# Designing a nanobody against an S1 motif domain

A protein surface rich in lysine, glutamate and aspartate is comfortable in water. A binder has to repay the cost of displacing that water, by fitting nonpolar groups together and finding partners for the polar groups it buries. That is the problem posed by this target, an S1 motif domain-containing protein from a Flavobacteriaceae bacterium.

Target sequence: MQIKYMQDKKEIKFKGIISGITDWGLYVELEENKCEGMVYIRDLKEDRFVFKESEQALIGRETEKKYRLGDEVFVMVKKTDLVKKHLDFIII

Starting nanobody (VHH): EVQLVESGGGLVQAGGSLRLSCVASGITLGDSLLAWYRQPPGNERDWVATIIFSATQYADSVKGRFTVSRDNAKNTLYLQMNSLEPEDTATYYCWDFNGDIWGQGTLVTVSS

Here is the predicted structure of the unmutated complex.
Amino acid sequence: MQIKYMQDKKEIKFKGIISGITDWGLYVELEENKCEGMVYIRDLKEDRFVFKESEQALIGRETEKKYRLGDEVFVMVKKTDLVKKHLDFIII
Amino acid sequence: EVQLVESGGGLVQAGGSLRLSCVASGITLGDSLLAWYRQPPGNERDWVATIIFSATQYADSVKGRFTVSRDNAKNTLYLQMNSLEPEDTATYYCWDFNGDIWGQGTLVTVSS
Repeated sequence: MQIKYMQDKKEIKFKGIISGITDWGLYVELEENKCEGMVYIRDLKEDRFVFKESEQALIGRETEKKYRLGDEVFVMVKKTDLVKKHLDFIII
Repeated sequence: EVQLVESGGGLVQAGGSLRLSCVASGITLGDSLLAWYRQPPGNERDWVATIIFSATQYADSVKGRFTVSRDNAKNTLYLQMNSLEPEDTATYYCWDFNGDIWGQGTLVTVSS
């Protein structure tokens, strides 16, 4: 439910660290605390990322951009599930 | 009817403190993402603070002076504002991410 006034930039941004890498996405842990969420690989729109186990990274096929354990990222909340205590993030 | 109602605003001297409250009715806030925004006179609404579960984050301009918290038993979000400056003068709004709802706002005026 979005109203027109809500189109003002509401930047619910968090600084986080990549804490886990899988072939379906990245776990990100927020720096201020240990709250963790998932960035799904399908939501990494800048490239077609693939998991390379030998490098422990998601690597962009065209740009060769890498997401690795310990990298700093900025994320925003995409979705919360209060029952499952699950967070979905989008990397900004 | 689903509502968020802010209170606690008023006139305070620079260096003073205020505690804002945002009480929800018609919904349960729980551990949802909640935020405080403020709109200075004649300006756009600016982000102030966010809380989700136990995670908090603050705008640089308020970091160290403001504290966001919640009391789930009272279905209430709080903003403790310390060391207030005239630049903090604004109407303060709470926002609930899951319901996509704003409160009506509470005016804070900080005088020199």

All structures and outcomes here come from computer prediction, and none has been tested experimentally. Residues are numbered sequentially along each chain, not by an antibody scheme. Every swap is in the binder, and each mutant is compared with the baseline, the best design so far. The first baseline is the starting nanobody, which has no reliable modelled position on the target.

## 1. S32→G

Does S32→G in CDR1 outperform the baseline at binding?

Prediction: No, they perform alike. Glycine removes a hydroxyl and frees the backbone, but it only grazes target L82 and has no side chain to pack there. The baseline stays.

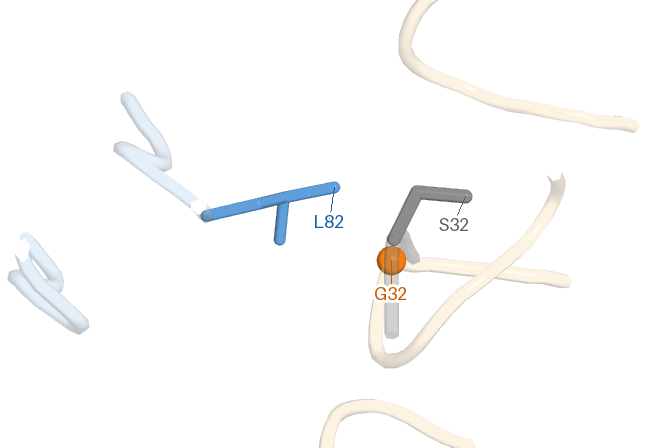
S32→G near target L82, with the old side chain in gray, the new in orange and target residues in blue. Dashes in these pictures mark polar contacts in a single prediction; the text follows the consensus of the predictions, so the two can differ.

## 2. S54→T, T56→I, D100→L

Are S54→T and T56→I in CDR2, with D100→L in CDR3, expected to enhance or reduce affinity?

Prediction: Reduce it. The swaps add nonpolar bulk and remove a charge, yet the binder finds no dependable pose. Their effects cannot be separated, and all are dropped.

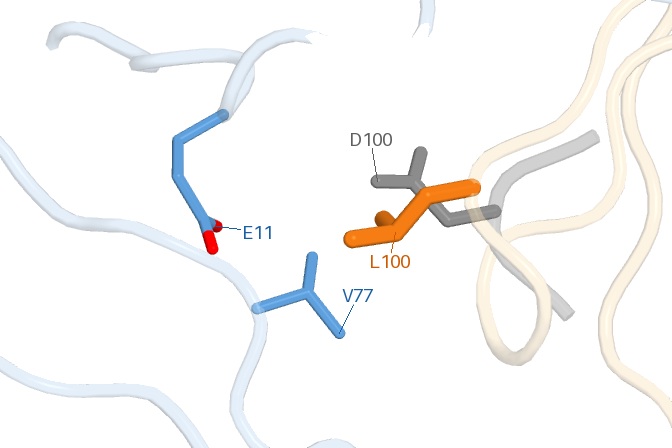
D100→L with target E11 and V77, the old binder overlaid on the new pose.

## 3. L33→W

Does L33→W in CDR1 leave the target bound more firmly?

Prediction: No, less firmly. Tryptophan offers more surface than leucine but needs more room. With neither design placed reliably, contacts cannot explain the result. L33 stays.

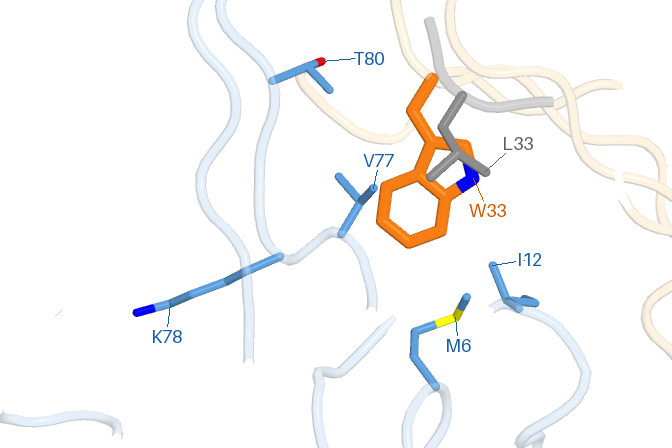
L33→W with target M6, I12, V77, K78 and T80.

## 4. F53→P

Does F53→P in CDR2 bind better than the baseline?

Prediction: No, it underperforms. Proline removes the aromatic ring and constrains the backbone. Either could matter, but the pose remains uncertain. The swap is discarded.

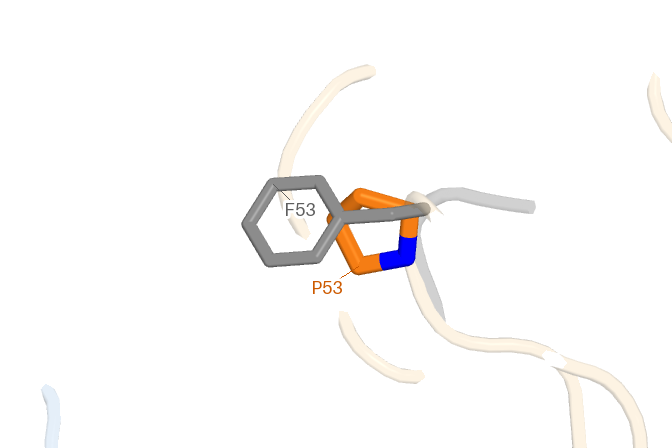
F53→P, the old binder overlaid on the new pose, with no target residue near enough to draw.

## 5. F53→Y, Q57→I, D100→E

Should F53→Y and Q57→I in CDR2, with D100→E in CDR3, raise or lower affinity?

Prediction: Lower it. The mutant gains a hydroxyl, loses an amide and lengthens an acidic side chain. No trustworthy interface appears, and no single swap can be blamed. None is kept.

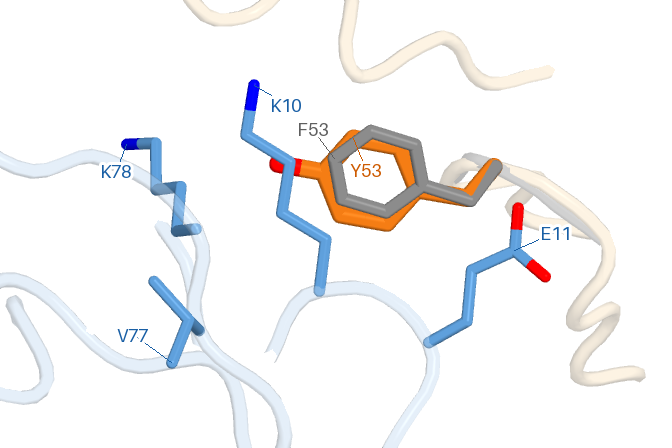
F53→Y with target K10, E11, V77 and K78, the old binder overlaid on the new pose.

## 6. Y58→L

Is the target held more firmly with Y58→L in CDR2?

Prediction: No, about as firmly. Leucine makes no consistent contact with the target, which may be why losing the ring matters little. The baseline is unchanged.

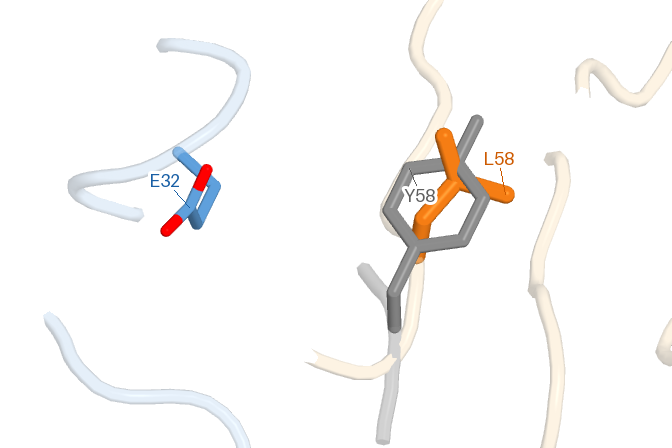
Y58→L near target E32.

## 7. F53→W

Does F53→W in CDR2 outperform the baseline at binding?

Prediction: No, it underperforms. A larger ring does not settle the binder onto the target, so there are no dependable contacts to interpret. It is dropped.

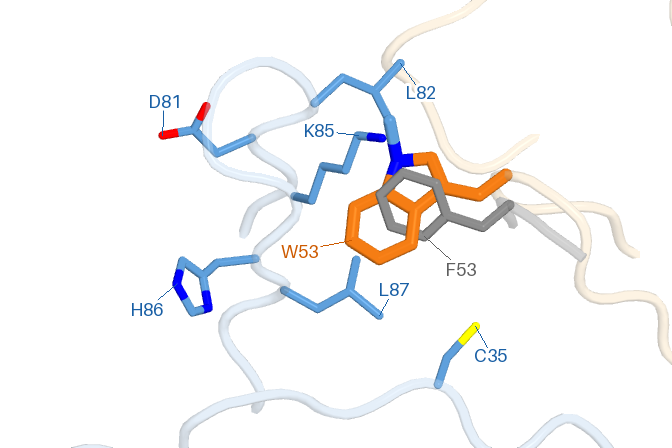
F53→W with target C35, L82, H86 and L87 among the residues drawn.

## 8. S32→G, I52→T, Y58→S

Is S32→G in CDR1, with I52→T and Y58→S in CDR2, expected to enhance or reduce affinity?

Prediction: Reduce it, and the pose is still unresolved. S32→G alone changes little, so the nonpolar surface lost in CDR2 may matter, though the combination could also be responsible. The baseline stays.

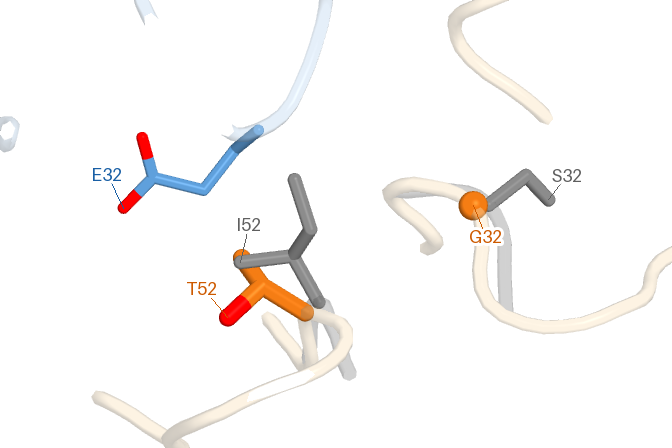
I52→T and S32→G with target E32, the old binder overlaid on the new pose.

## 9. S54→R

Does S54→R in CDR2 tighten the hold on the target?

Prediction: No, it loosens it. A long, positive side chain replaces a small hydroxyl, but without a reliable pose the cause is unclear. The swap is not kept.

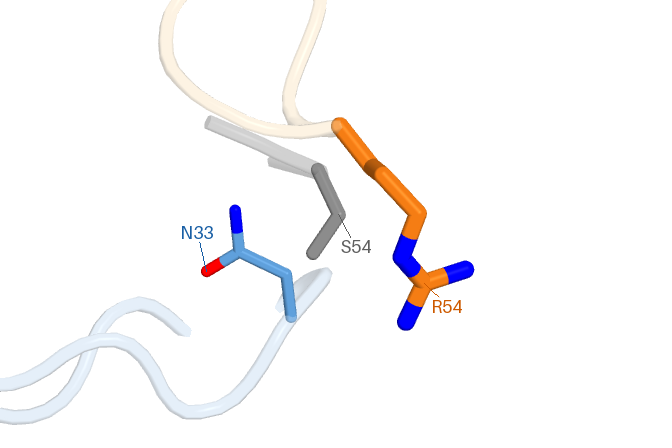
S54→R near target N33.

## 10. I52→L, A55→I, F97→H

Do I52→L and A55→I in CDR2, with F97→H in CDR3, outperform the baseline at binding?

Prediction: Yes, by a wide margin, and a defined interface emerges. Binder L52 rests against target F14, while binder I55 meets target F14, L30, E32 and N33. Binder H97 lies against target Y5, V77 and K78 and hydrogen-bonds to the backbone of V77.

The aliphatic side chains plausibly cover a nonpolar patch, while histidine supplies a ring that can both pack and hydrogen-bond. This mutant alone cannot apportion the credit. All three swaps enter the baseline.

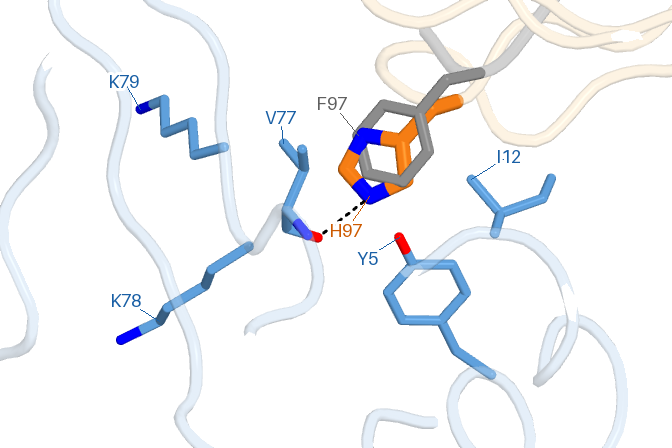
F97→H with target Y5, I12, V77, K78 and K79.

## 11. F53→I

Is F53→I in CDR2 expected to enhance or reduce affinity?

Prediction: Enhance it. Phenylalanine touches target C35 and L87, whereas isoleucine keeps only C35. Elsewhere, binder N98 gains packing against target T80. A compact, branched side chain may let the loops seat better, though the contacts do not establish this. I53 is carried forward.

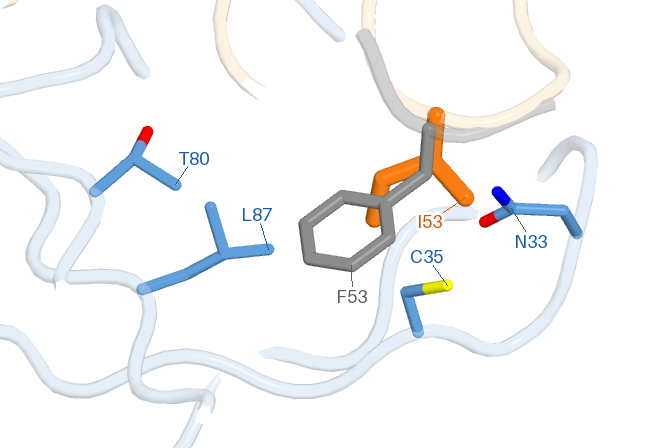
F53→I with target N33, C35, T80 and L87.

## 12. T50→S

Does T50→S in CDR2 leave the target bound more firmly?

Prediction: No, less firmly. Both side chains touch target I12. Binder N98 gains a hydrogen bond to target T80, but binder T28 and S32 lose their packing on target L82 and T80, respectively. Threonine's extra methyl group may help hold the binder in position. T50 stays.

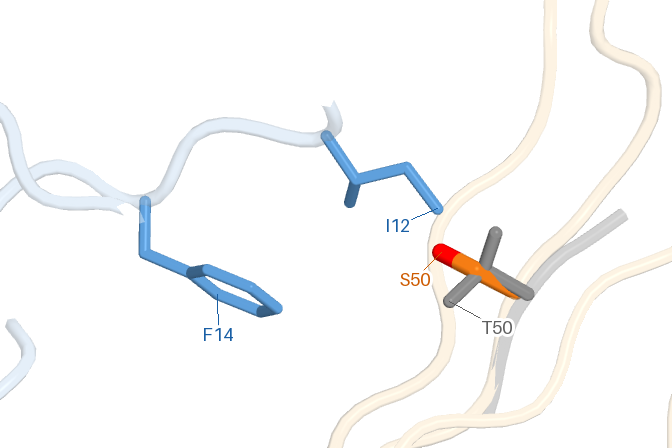
T50→S with target I12 and F14.

## 13. S54→D

Does S54→D in CDR2 bind better than the baseline?

Prediction: Yes, it outperforms. Serine and aspartate both hydrogen-bond to target N33, so the gain may come from the carboxylate being a stronger acceptor. Binder N98 loses its packing on target T80, suggesting that this contact is dispensable. D54 joins the baseline.

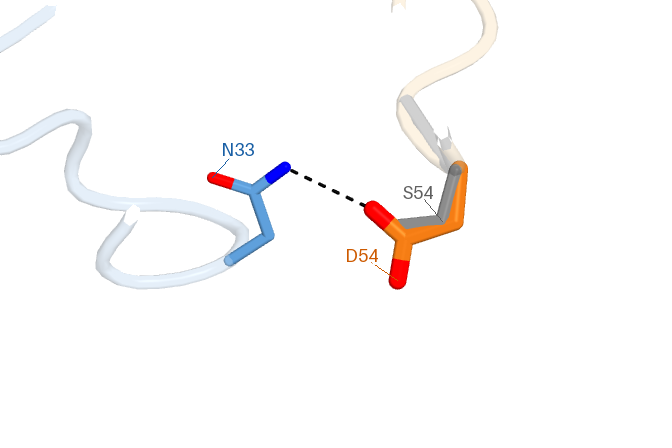
S54→D with target N33.

## 14. I55→Y

Should I55→Y in CDR2 raise or lower affinity?

Prediction: Lower it sharply. Tyrosine retains the contacts with target F14, E32 and N33 but loses L30. Binder L52 also loses target V77, and binder W95 and H97 both lose target Y5. The long, flat ring probably fits poorly where isoleucine nestles, disturbing the wider interface. I55 is retained.

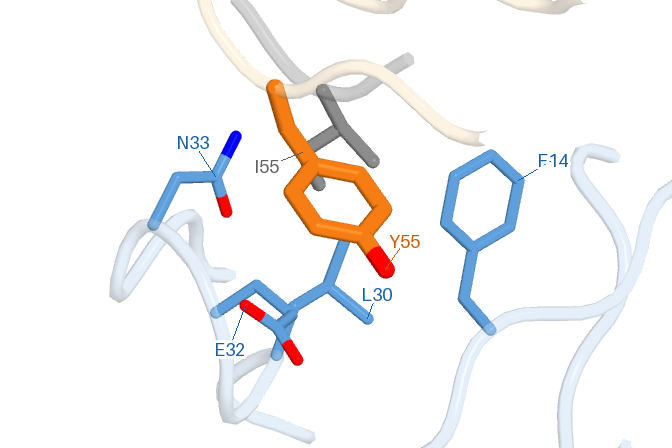
I55→Y with target F14, L30, E32 and N33.

## 15. A35→W, T50→M, Q57→M

Is the target held more firmly with A35→W in CDR1 plus T50→M and Q57→M in CDR2?

Prediction: No, far less firmly. Where alanine only brushes target I12, W35 packs against target K10 and I12. M50 keeps threonine's contact with I12. M57 touches target I12 and F14, keeping glutamine's packing on F14 but losing its hydrogen bond to the target K13 backbone.

The binder shifts, and its Y37 gains a hydrogen bond to the target K10 backbone. However, binder L33 loses target I12 and F14, and binder S32 loses target T80. Crowding around I12 and the lost hydrogen bond are both plausible causes, and no swap is isolated. All are dropped.

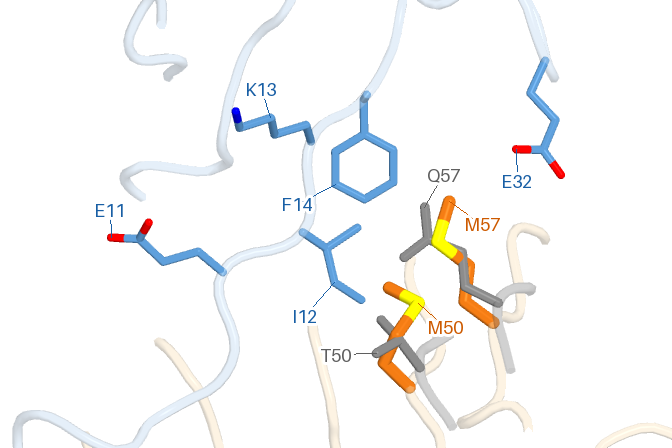
Q57→M and T50→M with target E11, I12, K13, F14 and E32.

## 16. H97→F

Does H97→F in CDR3 outperform the baseline at binding?

Prediction: No, it underperforms badly. Phenylalanine still packs on target Y5, V77 and K78, but cannot make histidine's hydrogen bond to the V77 backbone. Binder N98 gains a hydrogen bond to target T80, while binder S32 and Y37 lose target T80 and I12, respectively.

This reversal isolates one swap from mutant 10 and shows that histidine matters in the present design, probably because its hydrogen bond anchors CDR3. H97 stays.

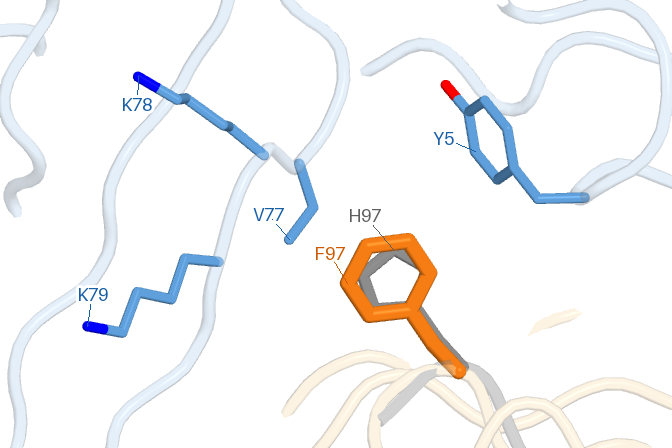
H97→F with target Y5, V77, K78 and K79.

## The final design

The best design is mutant 13, carrying I52→L, F53→I, S54→D, A55→I and F97→H. It has a confidently modelled interface and is predicted to bind far better than the start.

Final sequence: EVQLVESGGGLVQAGGSLRLSCVASGITLGDSLLAWYRQPPGNERDWVATILIDITQYADSVKGRFTVSRDNAKNTLYLQMNSLEPEDTATYYCWDHNGDIWGQGTLVTVSS

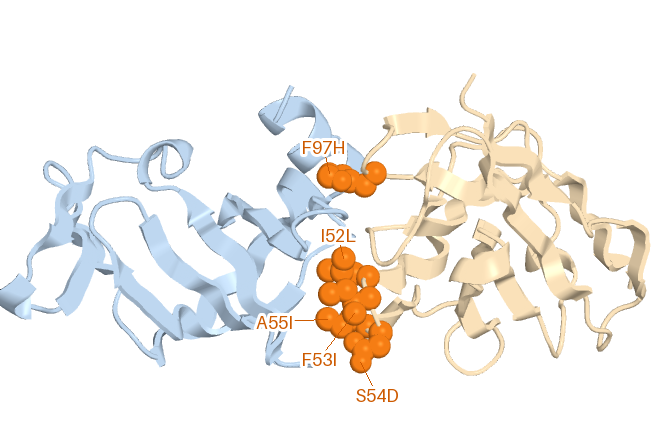
The whole complex, with the target in pale blue, the binder in pale orange and side chains that differ from the start as orange spheres.

## What this target wants

The predictions favor closely fitted nonpolar side chains over target I12, F14, L30 and V77. Binder L33, T50, L52 and I55 cover this patch, with I53 against target C35. Aromatic binder residues Y37, W47, W95 and W102 extend the interface across target Y5, K9, E11 and I12, although their roles are untested.

They also favor well-placed polar groups. Position 97 does best with histidine, which packs and hydrogen-bonds to the target V77 backbone, and position 54 with aspartate facing target N33. Binder Q57 and N98 add hydrogen bonds to the target backbone at K13 and T80.

The models argue against aromatic rings at 53 or 55, trimming T50 to serine, phenylalanine at 97, and enlarging 35 and 50 while removing the amide at 57. Here, fit and backbone hydrogen bonds appear to count for more than side-chain size.